The target is an N-acetyltransferase from Bacillota: MIRKIKAEDKEIYIKMAHDFYRMPAVDHPVPDSYLEKTFEECLKSDTYAELFILEWEGKIAGYGLIAKTFSQEAGGMVYWLEELYILEEYRSKGLGSEYFRYMEEHKEEGVTRFRLEVEKENERAWKLYKRQGYDWLEYDQMIKEFC

The starting design is a 74-residue minibinder: MSDDNVPPEDLNALERILDVLDERVDELERRREETGSGAAREAYSEEIAELRAIADEIDVILERNGRLPYILLR

This is the structural model for those sequences.
């Protein structure tokens, strides 16, 4: 089951997100204070980002994070599927495909595009996304940090 | 859900079958895009749908055995 966050989810979300950012495949870990900031923002508002809890038989099994942008190229709201983390003991329950299905079925009116990031080397992942209807967006990304 | 554990070599074989299915769908999509025949385009679409249905069944098995990468990583 997929649901929106509640205030009491904070501690377990922080733990799961902390573990997510410490996985070997994650190149850019963040301070724990960023995780708290994200939770408080999503608890306060769903305008810029939204957090979801994945449950299995009434127990918290994972989380999902999306960011939201308006895009002229997409002609509407875009969901960035930023993070999906499933606790190891729940990874064989079909929760991943349930999450992707939930996002499509419950997307807000005016959403015209989903985006996600995947490395070309992660062939299992991008082939799965391709089978789910995703295609490559052929731009490289650049960043500039402030503070 | 079956009580049988799927052996790792069988999961590896299913992953190879997915690779073959993905390659075939890619080729059929290319042929569909290139053809000027409405009847041919419809036939390609039907075959693509059939292959995707098989791939979806394999994806269910793989997910149930911890093989699908639904953890969104960079």
């Amino acid at each position: 089951m997929i649901r929106k966050i509640k205030a009491e989810d904070k501690e377990i979300y922080i733990k799961m997100a902390h573990d997510f950012y410490r996985m070997p495949a994650v190149d850019h870990p963040v301070p724990d204070s960023y995780l708290e900031k994200t939770f408080e923002e999503c608890l306060k508002s769903d305008t810029y980002a939204e957090l979801f809890i994945l449950e299995w038989e009434g127990k918290i099994a994972g989380y999902g994070l999306i960011a939201k942008t308006f895009s002229q190229e997409a002609g509407g709201m875009v969901y960035w599927l930023e993070e999906l983390y499933i606790l190891e003991e729940y990874r064989s329950k079909g929760l991943g495909s349930e999450y992707f299905r939930y996002m499509e079925e419950h997307k807000e009116e005016g959403v015209t595009r989903f985006r996600l990031e995947v490395e070309k080397e992660n062939e299992r992942a991008w082939k799965l996304y391709k089978r789910q209807g995703y295609d490559w967006l052929e731009y490289d990304q650049m960043i500039k940090e402030f503070c | 859900m079956s009580d049988d554990n799927v052996p790792p070599e069988d999961l590896n074989a299913l992953e190879r079958i997915l690779d073959v299915l993905d390659e075939r769908v890619d080729e059929l999509e290319r042929r569909r895009e290139e053809t000027g025949s409405g009847a041919a385009r419809e036939a390609y679409s039907e075959e693509i749908a059939e292959l995707r249905a098989i791939a979806d069944e394999i994806d269910v098995i793989l997910e149930r055995n911890g093989r699908l990468p639904y953890i969104l990583l960079r």

The site comprises a largely basic helical face from Arg124 to Gln132, a helix beginning at Leu95 to Ser97, and a neighbouring hydrophobic surface that includes Phe20, Met23 and the strand at Leu84. The binder meets it with two helices and a C-terminal tail. All structures and binding outcomes described here are computational estimates, and none has been measured.

Trial 1 introduces p.Glu63Arg and p.Tyr70Phe. Binder Glu63 hydrogen-bonds to target Gly96 and Ser97, while Tyr70 rests against those residues, Phe100 and Leu128. It is through this pair that the binder is modified, and its predicted affinity falls sharply. No reliable pose emerges. A carboxylate suits the exposed backbone amides at the start of a helix, so arginine is a plausible cause, although the replacements are not separated. The starting design remains the running best.

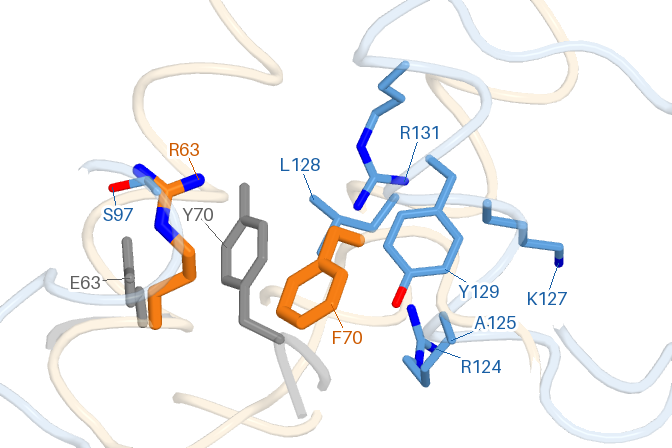
Replacements p.Tyr70Phe and p.Glu63Arg are superposed on the earlier pose near target Ser97 and Leu128, with old side chains gray, new ones orange and target residues blue. Only one of the repeated predictions is pictured each time, with dashes for its possible hydrogen bonds; the discussion ignores those that don't recur across predictions.

Trial 2 combines p.Asp19Glu, p.Ile71Met and p.Arg74Gln. Binder Asp19 forms salt bridges with target Arg124 and Lys127, Ile71 contacts Phe20, Met23 and Arg91, and Arg74 grazes Ala25 and Asp27. For this variant, predicted binding persists essentially unchanged, and it is not retained. Glu19 loses the bridges, Met71 loses target Phe20, and Gln74 reaches target Glu82, so losses and gains may cancel.

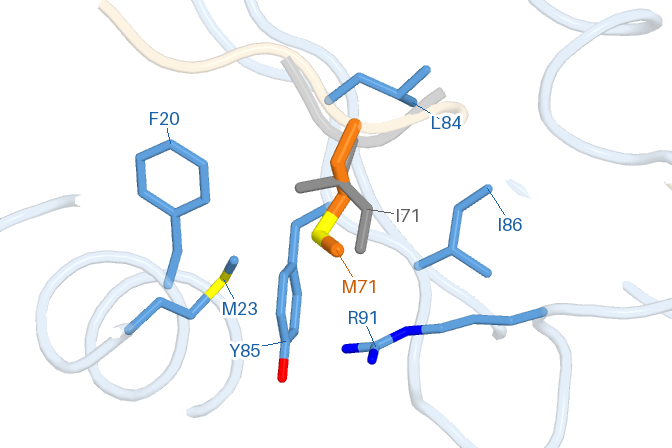
Replacement p.Ile71Met is shown with target Phe20, Met23 and Arg91.

Trial 3 tests p.Glu63Ala, p.Arg64Asn and p.Pro69Lys. Binder Glu63 caps the target helix, Arg64 brushes target Ser92, and Pro69 lies against target Arg124, Ala125 and Leu128. The predicted outcome is a strongly destabilized complex, and the variant is discarded. It cannot be placed with confidence. Alanine cannot supply the cap and lysine brings positive charge to a basic surface, and either may contribute.

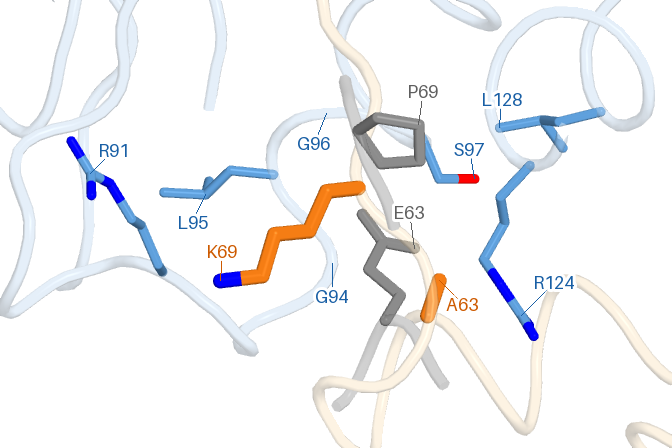
Replacements p.Glu63Ala and p.Pro69Lys appear with target Gly96, Ser97 and Arg124.

Trial 4 makes p.Glu15Phe, p.Asp19Thr and p.Tyr70His. Binder Glu15 and Asp19 both engage target Arg124, and Tyr70 sits by target Phe100 and Leu128. With these modifications predicted affinity falls, and the running best stands. Phe15 still touches Arg124, but Thr19 makes no bridge and His70 moves to target Ile86 and Arg91. The combined losses may explain the decline.

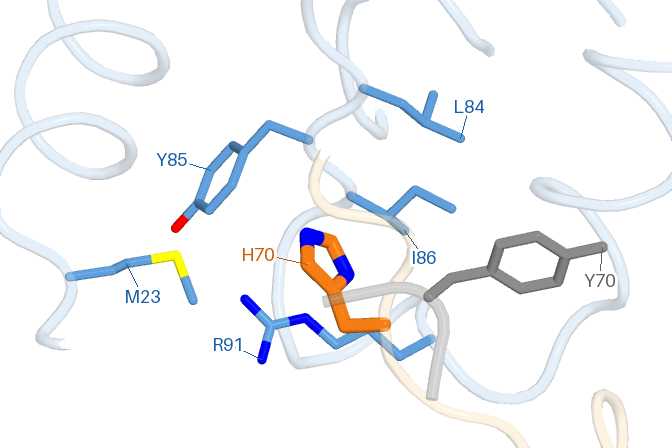
Replacement p.Tyr70His is shown near target Ile86 and Arg91, with the old binder superposed on the new pose.

Trial 5 pairs p.Tyr70Trp with p.Leu72His. Both original residues contact target Phe100, and Leu72 also pairs its backbone with target Leu84. For this variant, binding is expected to stay about the same, and it is not adopted. Trp70 now touches only target Arg91, and His72 only Met23. The contacts do not explain why so much loss is tolerated.

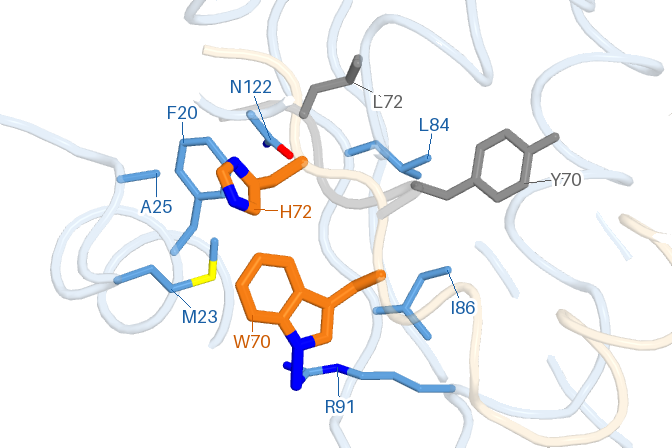
Replacements p.Leu72His and p.Tyr70Trp appear with target Met23, Leu84 and Arg91.

Trial 6 introduces p.Arg64Leu, at a position skimming target Ser92, and p.Ile71Val, at one contacting target Phe20, Met23 and Arg91. The computed outcome is a more stable complex, which becomes the running best. Leu64 lightly touches target Ser92 to Gly94, and Val71 grazes Met23, Leu84 and Tyr85. Such faint contacts explain little, although removing a positive charge near target Lys93 may help.

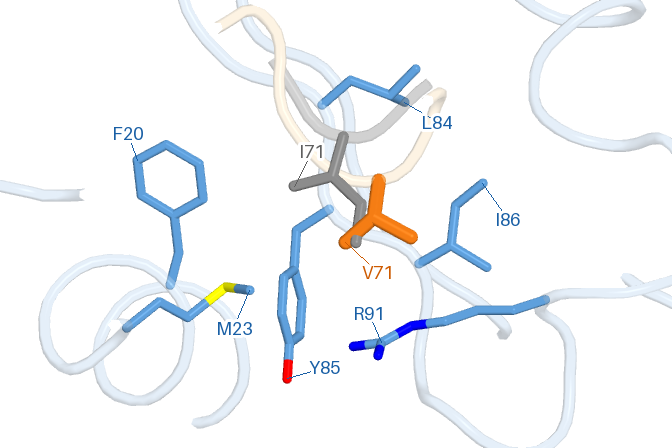
Replacement p.Ile71Val is shown with target Met23, Leu84 and Tyr85.

Trial 7 tests p.Gly66Phe and p.Leu72Ile. Binder Gly66 lies at the edge of target Arg91 and Ser92, and Leu72 now only brushes Phe20, Leu84 and Tyr129. Through these replacements, predicted affinity falls steeply, and neither is kept. Phe66 settles against Arg91 and Ser92, while Ile72 retains the same light contacts. No lost contact accounts for this, but both replacements may restrict the tail's backbone.

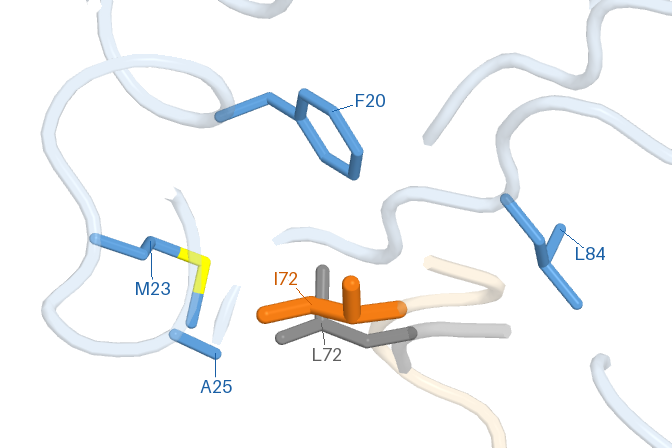
Replacement p.Leu72Ile is shown with target Phe20 and Leu84.

Trial 8 combines p.Asp3Leu, p.Pro69Asn and p.Arg74Gln. Binder Asp3 has no persistent partner, Pro69 contacts target Ala125, and Arg74 grazes target Glu117. For this variant, modelled binding improves, and all three are carried forward. Leu3 and Asn69 make little or no contact, but Gln74 hydrogen-bonds to target Tyr21 and Glu82, and binder Asp56 to target Gln132. These bonds may outweigh the salt bridges that binder Asp19 loses.

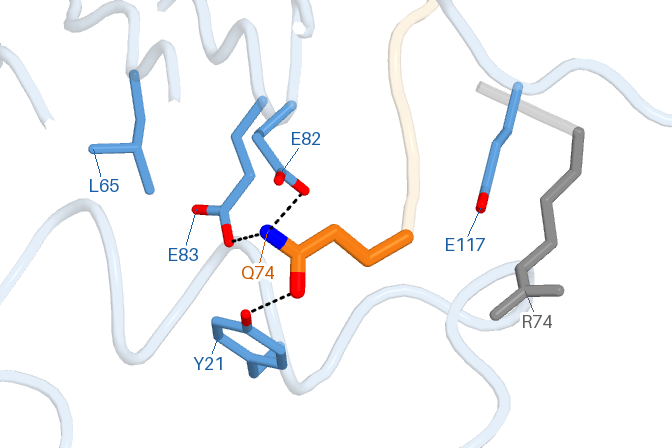
Replacement p.Arg74Gln is shown near target Tyr21 and Glu82, with the old binder superposed on the new pose.

Trial 9 makes p.Asp22Tyr, p.Asn65Ser and p.Val71Phe. Binder Asp22 pairs with target Arg131, Asn65 skims Ser92, and the Val71 backbone bonds to target Tyr129. The predicted outcome is marked destabilization, so the running best stands. Tyr22 shifts to target Lys130, Ser65 disengages, and Phe71 adds contact with target Phe20 and Met23. The missing Arg131 salt bridge is a likely contributor.

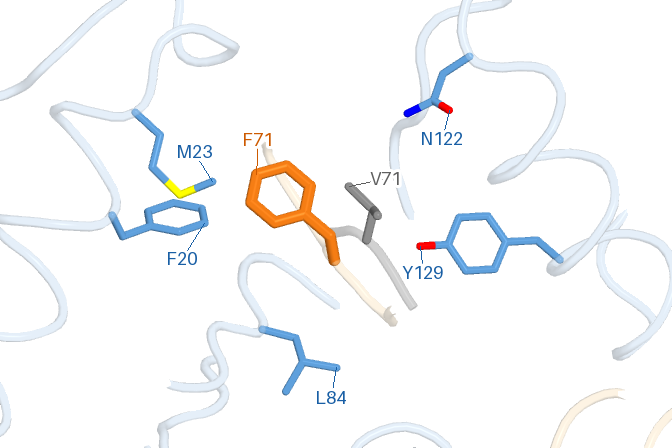
Replacement p.Val71Phe appears with target Phe20, Met23 and Tyr129.

Trial 10 pairs p.Glu29Asp with p.Glu63Leu. Binder Glu29 forms a salt bridge with target Lys130, and Glu63 caps the helix at target Gly96 and Ser97. So modified, the binder loses much of its predicted affinity and is set aside. The shorter Asp29 no longer reaches its partner, and Leu63 has no side-chain hydrogen bonds to offer. Either loss could underlie the decline.

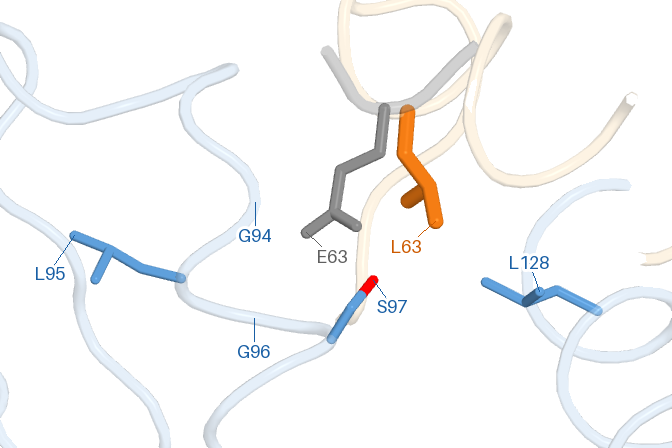
Replacement p.Glu63Leu is shown with target Gly96, Ser97 and Leu128.

Trial 11 introduces p.Glu15Asn, p.Asp56Glu and p.Val71Pro. Binder Glu15 grazes target Arg124, while Asp56 and Val71 hydrogen-bond to target Gln132 and Tyr129, respectively. For this variant, predicted binding holds roughly steady, and the running best is unchanged. Asn15 remains peripheral, and Glu56 and Pro71 exchange hydrogen bonds for packing against the same partners, perhaps an even trade.

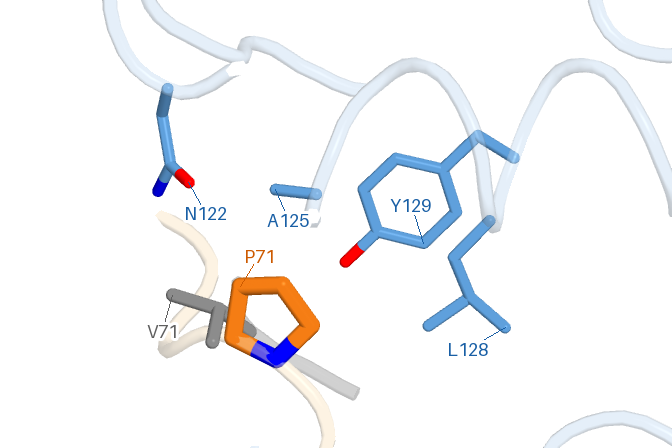
Replacement p.Val71Pro appears with target Ala125 and Tyr129.

Trial 12 tests p.Asp59Glu, p.Leu72Glu and p.Leu73His. Binder Asp59 bridges to target Arg131, Leu72 now nestles among target Leu81, Leu84, Phe100 and Leu116, and Leu73 meets target Phe20 and Ala25. The computed outcome is severe destabilization, and the variant is dropped. No dependable pose is found. Burying Glu72 among hydrophobic residues would probably be costly, though the other replacements may share responsibility.

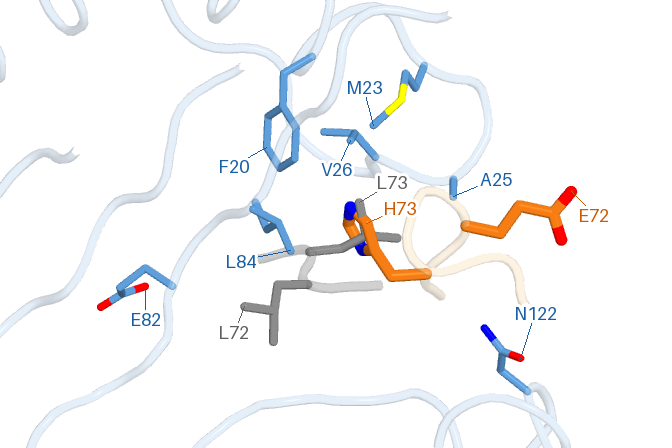
Replacements p.Leu72Glu and p.Leu73His are superposed on the earlier pose near target Phe20, Ala25 and Leu84.

Trial 13 combines p.Arg52Asn with p.Glu63Leu. Binder Arg52 lies near the similarly charged target Lys130, and Glu63 bonds to target Gly96 and Ser97. Through this pair, expected affinity falls greatly, and neither is retained. The binder's placement is uncertain. Every variant lacking Glu63 has fared much worse, which implicates the cap, although it is never replaced alone.

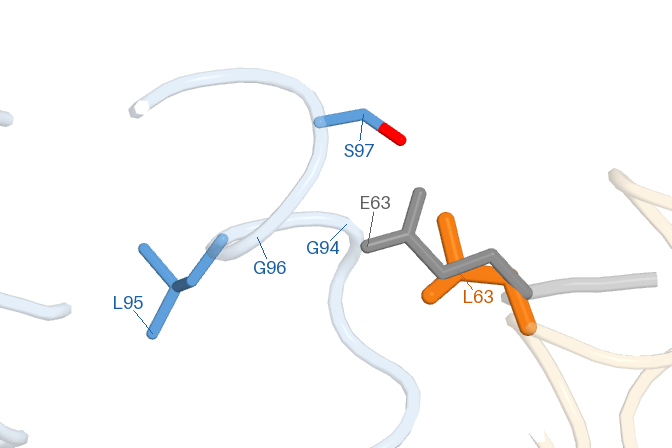
Replacement p.Glu63Leu is shown with target Gly94 to Ser97.

Trial 14 makes p.Glu15Gln and p.Asp59Glu. Binder Glu15 brushes target Arg124, and Asp59 engages target Leu128 and Arg131. For this variant, predicted binding deteriorates sharply, and it is rejected. Gln15 stays peripheral, while Glu59 keeps the salt bridge and adds a bond to target Gln132. Binder Glu63 and Tyr70 each lose some packing, so the longer side chain may displace its neighbours, but the contacts give no clear explanation.

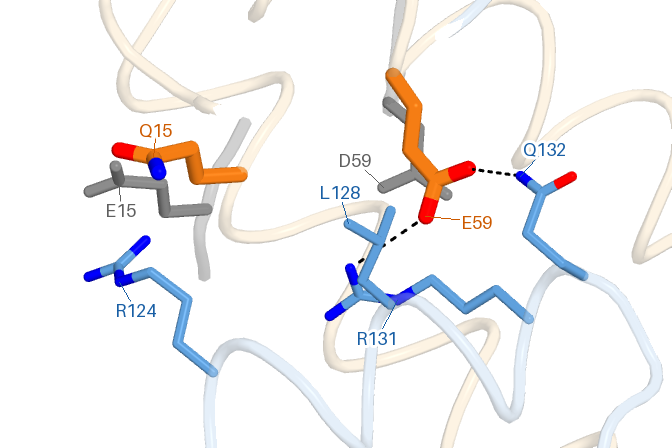
Replacements p.Asp59Glu and p.Glu15Gln appear with target Arg124, Arg131 and Gln132.

Trial 15 pairs p.Asp56Phe with p.Asn69Glu. Binder Asp56 hydrogen-bonds to target Gln132, and Asn69 skims target Leu128. The predicted outcome is a stabilized complex and a new running best. Phe56 only grazes Gln132, Glu69 forms a salt bridge with target Arg91, and binder Tyr70 now bonds to Gln132. The new polar contacts may help, but neither replacement is isolated.

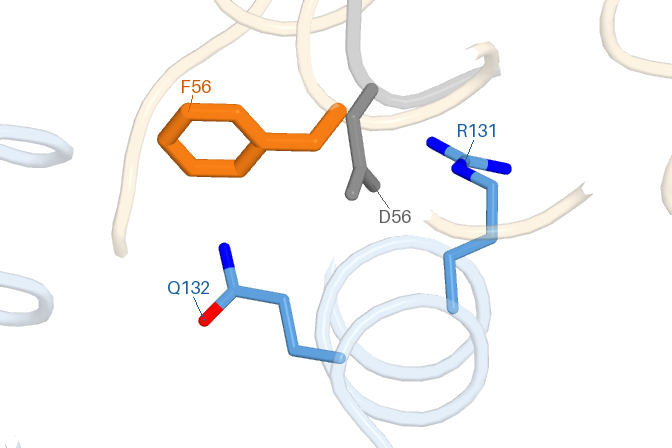
Replacement p.Asp56Phe is shown with target Arg131 and Gln132.

Trial 16 introduces p.Leu18Arg, p.Asp22Glu and p.Tyr70Gln. Binder Leu18 and Asp22 both contact target Arg131, and Tyr70 lies against target Phe100, Leu128 and Tyr129. With these modifications, computed affinity drops steeply, and none is kept. No trustworthy pose results. Arg18 may repel Arg131, and glutamine lacks the aromatic ring common to every other residue tried at position 70.

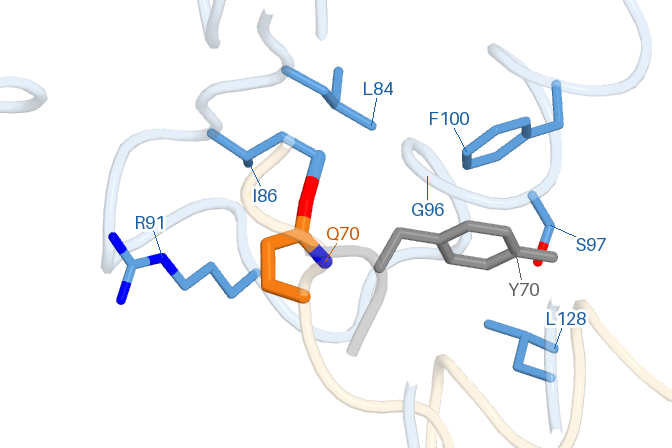
Replacement p.Tyr70Gln appears with target Ser97, Phe100 and Leu128.

Trial 17 combines p.Arg52Gln with the reversion p.Glu69Asn. Binder Arg52 rests on target Arg131 close to Lys130, and Glu69 pairs with target Arg91. For this variant, predicted binding improves, and both are adopted. Gln52 hydrogen-bonds to the Lys130 backbone, Asn69 gives up the salt bridge, and binder Phe56 and Glu57 engage target Arg101. Relief of charge repulsion plausibly contributes.

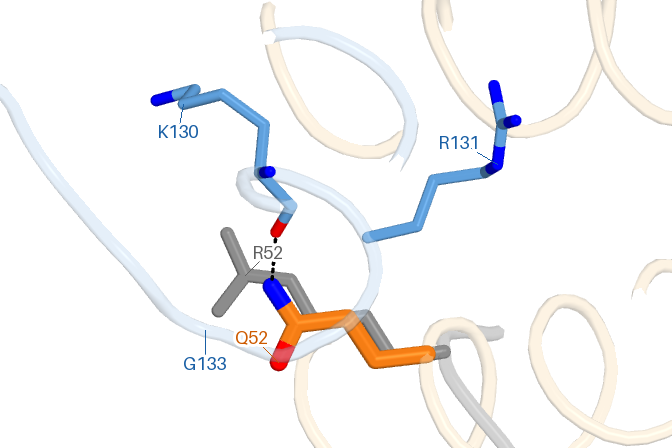
Replacement p.Arg52Gln is shown with target Lys130 and Arg131.

This variant is the overall best and is predicted to bind far better than the starting design. It carries p.Asp3Leu, p.Arg52Gln, p.Asp56Phe, p.Arg64Leu, p.Pro69Asn, p.Ile71Val and p.Arg74Gln, giving the sequence: MSLDNVPPEDLNALERILDVLDERVDELERRREETGSGAAREAYSEEIAELQAIAFEIDVILELNGRLNYVLLQ

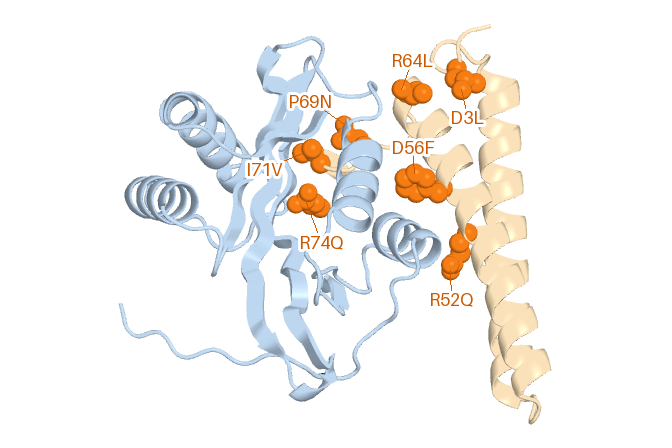
The whole final complex shows the target in pale blue and the binder in pale orange, with side chains that differ from the start as orange spheres.

The predictions favor a binder that caps the target helix at Leu95 to Ser97 with Glu63 and surrounds target Arg131 with the short carboxylates Asp22 and Asp59 and the hydrophobic Leu18. Around these anchors, they favor acidic Glu29 and neutral, polar Gln52 beside target Lys130, Phe56 and Glu57 beside target Arg101, and uncharged Leu64 beside target Lys93. In the tail, whose contacts shift between designs, they favor an aromatic residue at 70, a compact nonpolar one at 71 and a hydrogen-bonding glutamine at 74. Because replacements always come in groups, these preferences remain inferences. The designs the predictions disfavor most include those that remove Glu63, lengthen Asp22 or Asp59, add positive charge near the basic face, replace Gly66 with a bulky residue, or make both tail positions 72 and 73 polar.